Mutating a minibinder against a Burkholderiales deacetylase

The surface covered by this 66-residue minibinder consisted of an exposed helix face and neighbouring strand and loop residues, mixing hydrophobic side chains with polar and charged ones. It belonged to 1D-myo-inositol 2-acetamido-2-deoxy-alpha-D-glucopyranoside deacetylase from Burkholderiales. The structures and binding effects described here, however plausible, were computed rather than measured.

Target sequence: MEALKPRIFAGEGTPESDWLNWNGLAALHEIGPEALVPFDSRAVFVAPHPDDEVLGMGGLMARLAKMQRRLALVAVTDGDASHQGSSLWPVERLRTERPVETRAALQRLHASNVELTRMQIGDGQVRYAESHLTERLKAMFRSTDVVITTWRLDGHPDHEATGRATAQACLATGATLIEVPVWTWHWASPGDARVPWSRARRLSLDAGTHARKRDAVQAFTSQIEDDPSTGRQAVLSPHVLDRLLRDFEVVFV

Starting binder: MTDYQYLQEVILEALQQGVISKETGKKMSERVDEMEESGELPAYIKRFNGDPQEVFEEFLKEIESE

A model of the two together, with the target as the first chain:
Amino acid sequence: MEALKPRIFAGEGTPESDWLNWNGLAALHEIGPEALVPFDSRAVFVAPHPDDEVLGMGGLMARLAKMQRRLALVAVTDGDASHQGSSLWPVERLRTERPVETRAALQRLHASNVELTRMQIGDGQVRYAESHLTERLKAMFRSTDVVITTWRLDGHPDHEATGRATAQACLATGATLIEVPVWTWHWASPGDARVPWSRARRLSLDAGTHARKRDAVQAFTSQIEDDPSTGRQAVLSPHVLDRLLRDFEVVFV
Amino acid sequence: MTDYQYLQEVILEALQQGVISKETGKKMSERVDEMEESGELPAYIKRFNGDPQEVFEEFLKEIESE
């Protein structure tokens, strides 16, 4: 039996070719946006950092916007710690720029009418504010909402804390929870028993929606460009983007 | 994981697996919150040998009998 890889996201991660060569991914049950978010429901996206809403769920967001669903986005952090030690991207610049990048991305998805709330929890600090976030979300959610957020076992501490807080708020309010793998694709292997494949559904993206998602990712300039001041390559490397810019998205229902 | 967190996770997993409805899960979660707020939760769990699954089953009986 092969030893399981740790749930960490250092390095390049599982190659996208490994995922695409695995029949289990193609065999996932299809789901349409109308089944995920019924006509009379609001879709509430809860994103740990600017870009997560596009990387994991931007295709869904674009499809729901075209269908004129009511949309809300909760930006949990401003992603202001993504460039530790950078003279090009100090915390103060990121805190100002990343919300602007989010609004540009929403425009490229044709979803700029979304109700946006910034929680301004510190990047890397969500677990320390988890109870506070839960209470804020409970006050916001309605029992008819469909809430989409990062999977509570996704690997990144902020994604996991956001997932836990959102799940608890959904449980308390009766809102429907949908969880999305983001960093999961990096650390998991095809068929990994830790991933809830029985709850997984595939949302196919038509060419237009897929193109909008790819274009929206380009709005996150701070995340897709190398940082010459530290010598580090982009936060969203080509390997990361390969796994997140498919012509479908995966959700856990 | 605290006893509170663990019990809420048991309820969530039951909901995601279709064992309970959203309405039942909400009522269970409210009961757990009330016991946490009042400080009764540790003593209640101890009645069931510290087994959150047994606590879940007892809550389910109580709520579905209401």

Below, residues numbered above 100 belong to the target and the rest to the binder. On binder helix 1, Q8 lay against Q168, I11 against L171 and L12 against R152. E9 formed a salt bridge with R152, while Q16 hydrogen-bonded to R152 and E179. On helix 2, K22 bonded to T176 and the G174 backbone, K26 rested on A172 and T173, and S29 met Q168 and L171. Each mutant was built from and compared with the reference, the best design so far.

The Y4F/E9I mutant probably bound far less strongly, according to the prediction. Y4 had only grazed Q168, but isoleucine could not replace the salt bridge from E9 to R152, which seemed the likelier cost. No reliable arrangement of the complex emerged.

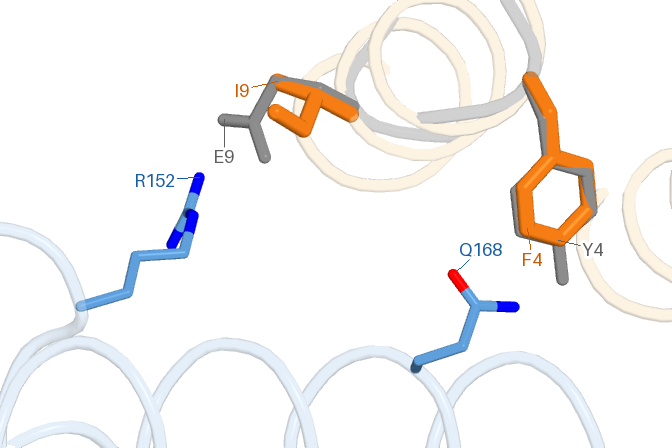
E9I and Y4F overlaid on the reference pose near R152 and Q168, with old side chains gray, new ones orange and target residues blue. Only one of the repeated predictions is pictured each time, with dashes for its possible hydrogen bonds; a bond that most other predictions lack is treated as absent in the text.

Predicted binding after Y4L, Q16A and K26E moved sharply downward. Alanine lacked the amide that had linked Q16 to R152 and E179, and glutamate reversed the charge beside A172. Either might explain why the binder could not be placed confidently.

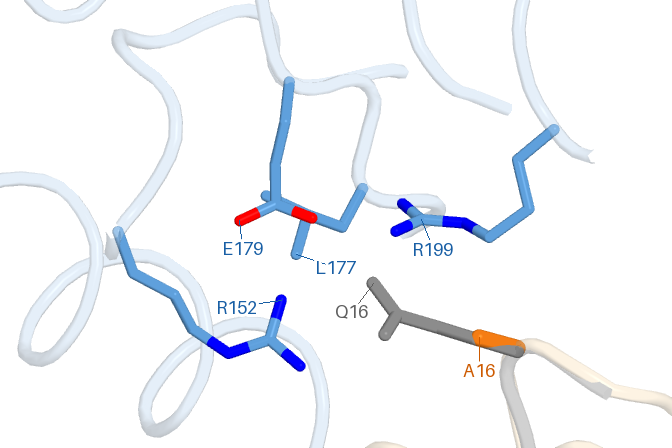
Q16A overlaid near target R152, L177, E179 and R199.

With G25A and D33S introduced, computed affinity rose, and this mutant became the reference. Position 25 still just brushed L171, while position 33 lost a faint contact with K138. The contacts did not explain the gain, although replacing flexible glycine with alanine may have steadied helix 2.

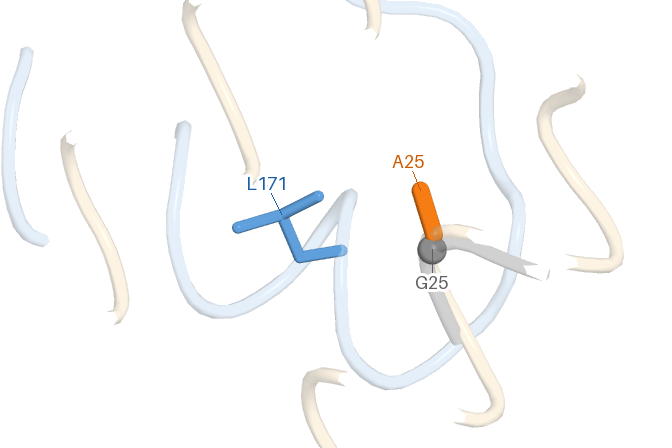
G25A beside target L171.

The Q8H/I11W/S29W mutant was predicted to bind much more weakly. The original residues had sat against or near Q168 and L171 on the target helix. Two tryptophans may have been too bulky there, and no convincing complex could be modelled.

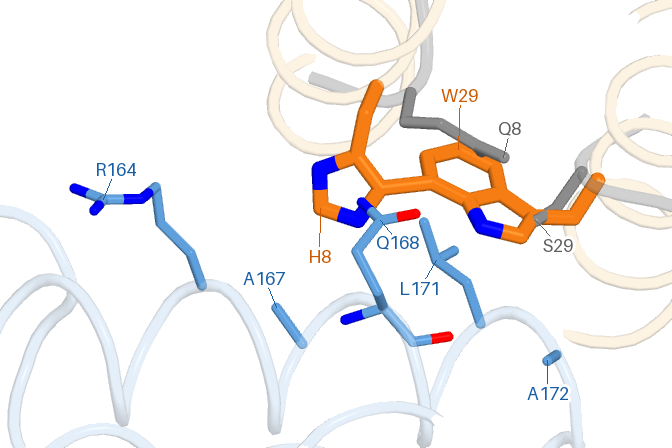
Q8H and S29W overlaid near target Q168, L171 and A172.

After Q8L, K22Y and K26V, modelled binding dropped far below the reference, with no dependable pose. K22 had donated hydrogen bonds to G174 and T176, which a rigid tyrosine probably could not reproduce, though the other mutations may have contributed.

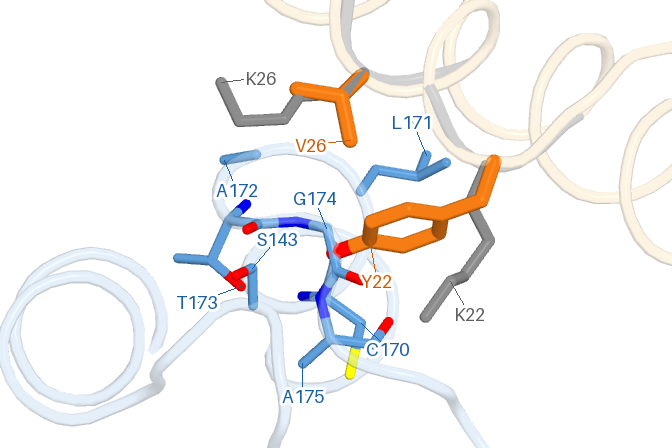
K22Y and K26V overlaid near target A172, T173 and G174.

With E9D, Q16D and K22R in place, expected affinity fell steeply, and the binder's placement became uncertain. Both aspartates shortened side chains that had reached R152, and D16 may have been repelled by E179. Arginine also changed the shape of the group facing G174 and T176.

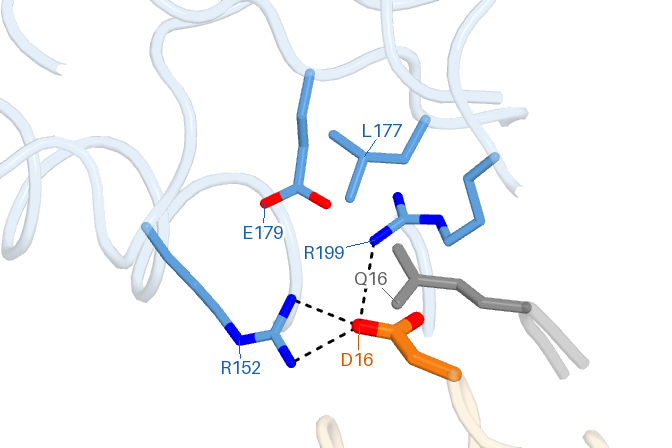
Q16D near target R152, L177, E179 and R199.

The E9Q/E30D mutant was predicted to bind less strongly. Q9 lost the salt bridge to R152 and found no lasting substitute, whereas position 30 skimmed A172 both before and after. That suggested position 9 as the likelier cause.

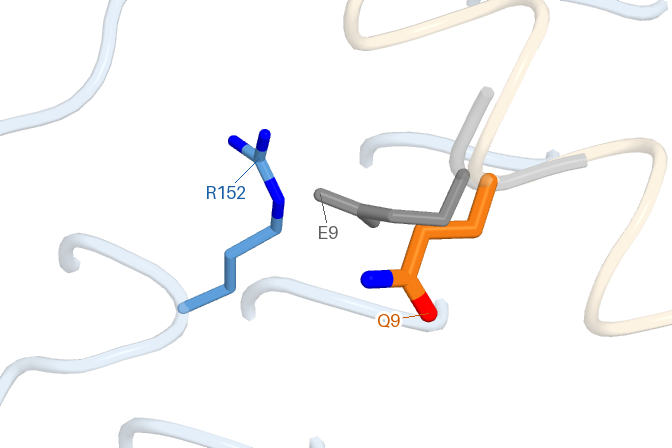
E9Q beside target R152.

Modelled binding after Y4R, L12A and Q17S moved far downward, leaving the pose in doubt. Y4 had been marginal and Q17 had made no lasting contact, but L12 had lain against R152. Arginine offers a nonpolar stalk as well as a charge, and alanine may have been too small to cover it.

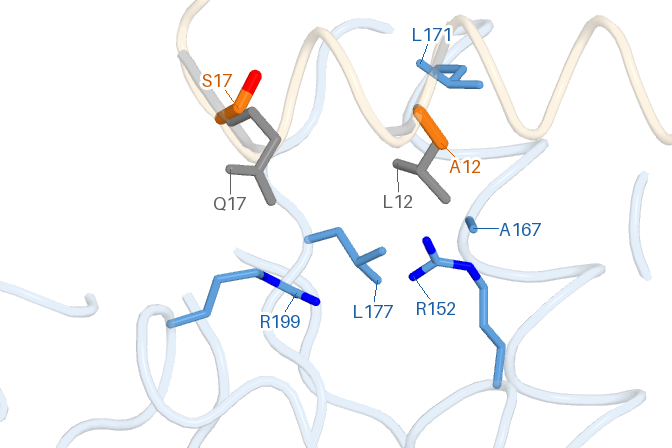
L12A and Q17S overlaid near target R152, L171, L177 and R199.

With E9N, K26R and M28A introduced, predicted affinity rose, and all three were carried forward. N9 replaced the salt bridge with a hydrogen bond to R152, R26 kept contact with A172 but not T173, and position 28 stayed off the target. Elsewhere, Q5 settled against R164, L12 reached L177 and S29 gained a hydrogen bond to Q168. The benefit may have come from this broader fit, though no single mutation could be credited.

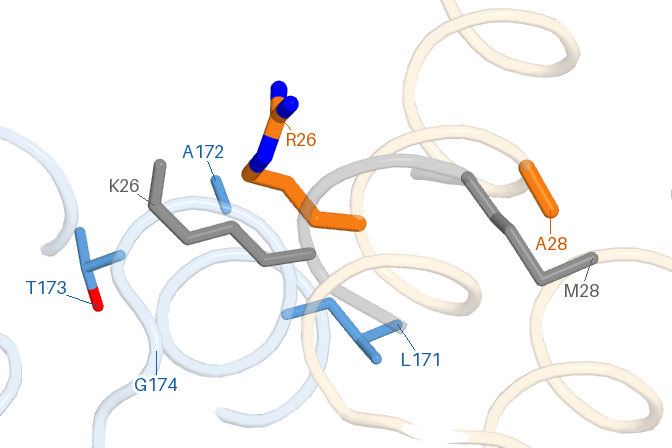
K26R and M28A near target L171, A172, T173 and G174.

The N9D/L15Q mutant was expected to bind less strongly. D9 restored a salt bridge to R152, but Q15 gave up a light touch on L171, and Q16 lost its bond to E179 and its packing against R199. Although L12 gained contact with L171, these losses apparently outweighed the gains. Adding a salt bridge did not guarantee a better interface.

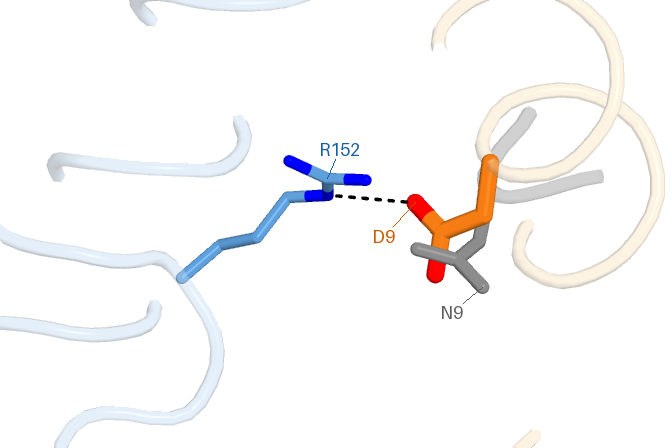
N9D beside target R152.

After Q5D, L12F and S29Q, computed binding moved sharply downward, and no trustworthy pose remained. Q5 had rested on R164, L12 on R152 and L177, and S29 on L171 while bonding to Q168. The larger side chains at 12 and 29 may have crowded that fit.

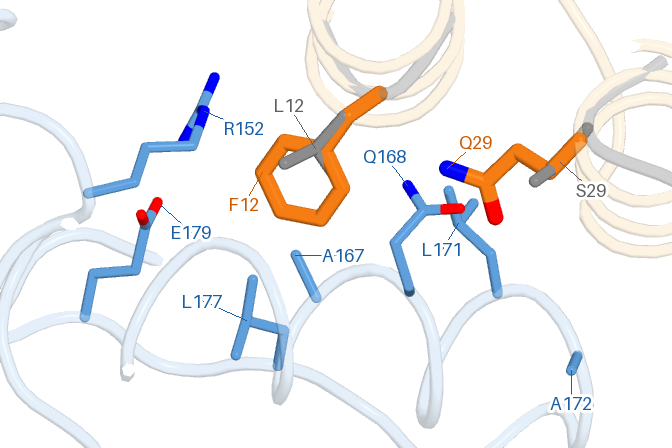
L12F and S29Q overlaid near target R152, Q168, L171 and L177.

With L12K and E13R introduced, predicted affinity fell a long way, and the complex became uncertain. Lysine replaced the hydrophobic side chain lying against R152 and L177, while arginine replaced an acid at the fringe of R152. Two new positive charges so near that target arginine probably repelled it.

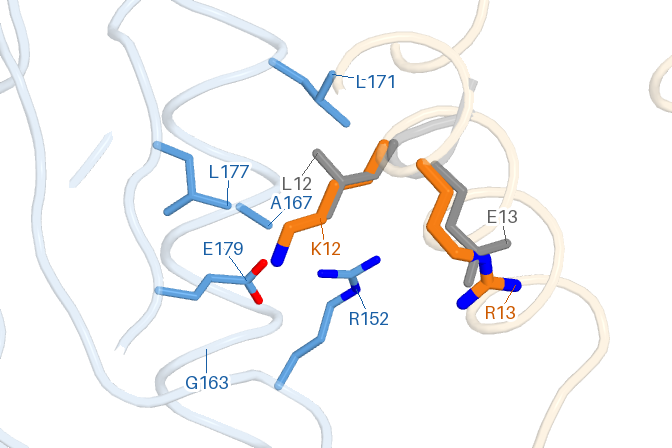
E13R and L12K overlaid near target R152, L171, L177 and E179.

The Y4Q/N9M/K22R mutant was predicted to bind far less strongly. All three positions had made hydrogen bonds in the reference: Y4 to Q168, N9 to R152, and K22 to G174 and T176. Methionine is a poor hydrogen-bond partner, and the other replacements may have misplaced their polar groups, but there was no reliable pose to check.

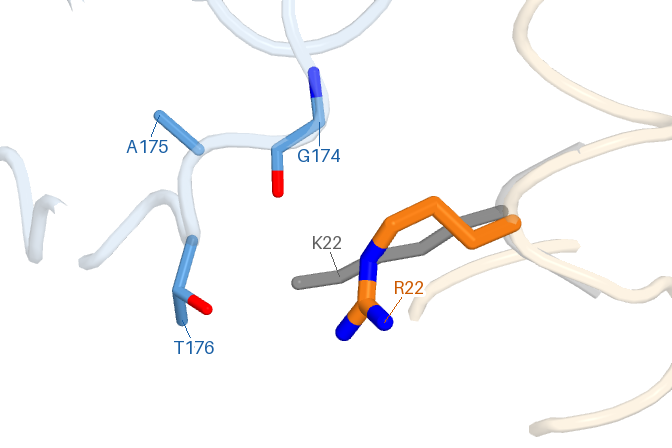
K22R overlaid near target G174, A175 and T176.

Modelled binding after Q8M, I11L and L15M moved far downward. All three new side chains lay against L171, as did L12, and Q16 picked up contacts with L177. However, position 8 lost its hydrogen bond to Q168, L12 left R152, and Q16 lost its bonds to E179 and R199. Extra hydrophobic contact seemingly could not make up for the disrupted polar network.

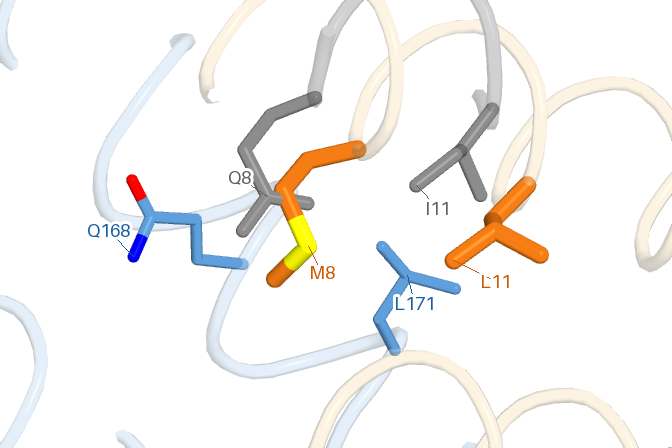
Q8M and I11L beside target Q168 and L171.

With Q16G and R26G in place, expected affinity fell heavily, and the binder found no clear seat. Glycine removed the side chain bonding to R152, E179 and R199, along with the one resting on A172. It may also have loosened both helices.

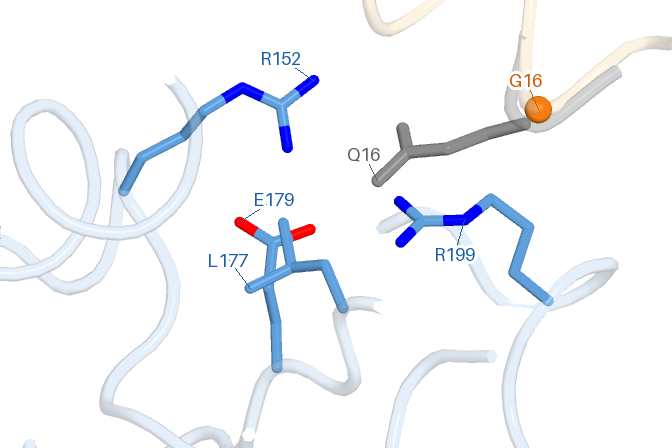
Q16G overlaid near target R152, L177, E179 and R199.

The E13K/Q16E/A25L mutant was computed to bind much more weakly, again without a credible pose. The Q16 amide could accept hydrogen bonds from the arginines and donate one to E179, whereas charged glutamate could only accept and probably repelled E179. A positive charge near R152 and extra bulk near L171, where E13 and A25 had made only glancing contact, may have added to the cost.

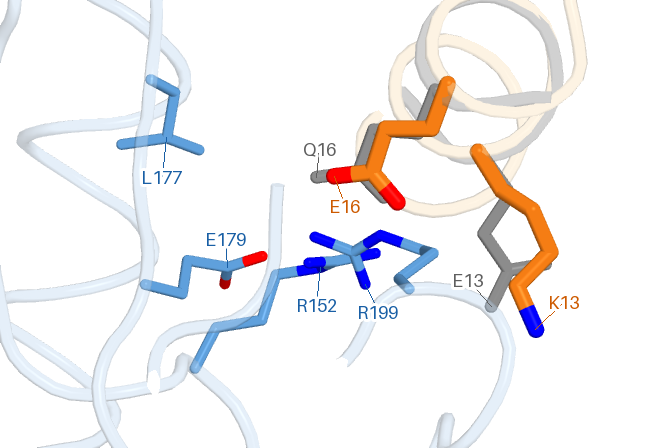
Q16E and E13K overlaid near target R152, L177, E179 and R199.

After Q5D, Q8L and L12Q, predicted binding dropped steeply, and the arrangement was unresolved. Leucine could not keep the hydrogen bond from Q8 to Q168, and polar glutamine was probably a poor substitute for L12 against R152 and L177. The effect of aspartate near R164 could not be separated from these.

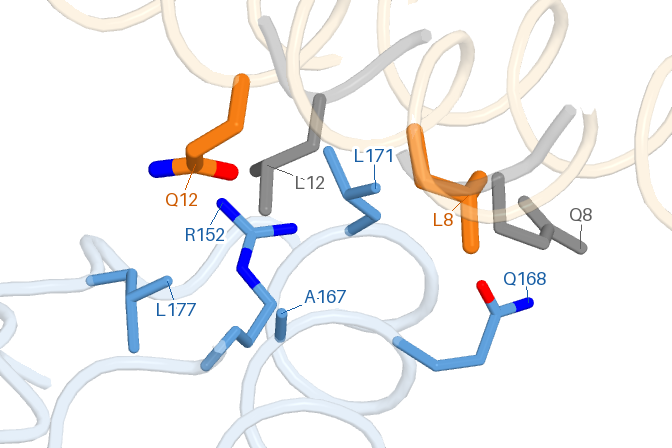
L12Q and Q8L near target R152, Q168, L171 and L177.

With S21D, I45M and E54A introduced, computed affinity rose, and this mutant became the reference. These positions lay in a loop, helix 3 and helix 4, respectively, and none held a lasting target contact before or after. Q16 even lost its hydrogen bond to R199, so the contacts did not explain the gain. An effect on the binder's own fold was possible.

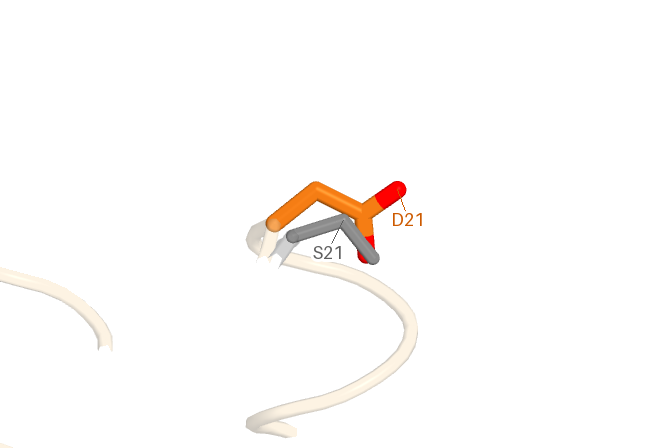
S21D, with no target residue near enough to be drawn.

That mutant was the best design overall, with predicted binding far better than at the start. It carried E9N, S21D, G25A, K26R, M28A, D33S, I45M and E54A, and its interface was modelled with confidence.

Final binder: MTDYQYLQNVILEALQQGVIDKETARKASERVSEMEESGELPAYMKRFNGDPQAVFEEFLKEIESE

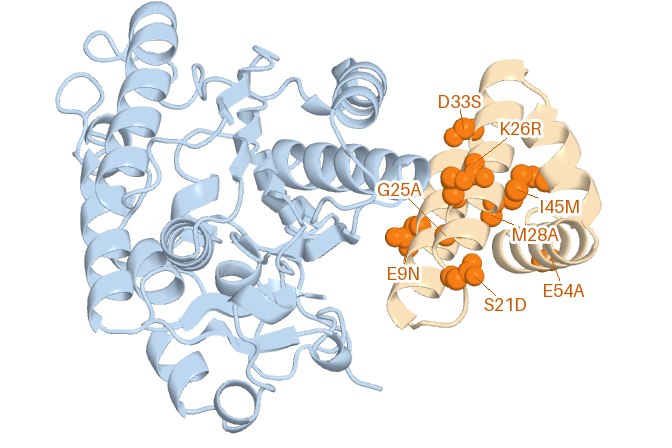
The whole final complex, with the target pale blue, the binder pale orange and side chains that differ from the start as orange spheres.

Taken together, the predictions favored a helix 1 with one central leucine surrounded by neutral polar side chains. L12 covered R152, L171 and L177, Q16 linked R152 with E179 while resting on R199, N9 bonded to R152, Y4 and Q8 bonded to Q168, and Q5 lay against R164. On helix 2, they favored lysine at 22 for G174 and T176, a long basic side chain at 26 over A172, and small residues at 25 and 29 beside L171.

Mutations always came in groups, so these preferences remained inferences, but every mutant that altered Q8, L12, Q16, K22 or S29 fared far worse. The predictions argued against bulky residues facing the target helix, positive charges near R152, acidic or very small residues at 16, and trading hydrogen bonds for hydrophobic contact. They favored keeping those central side chains and adjusting the positions around and behind them.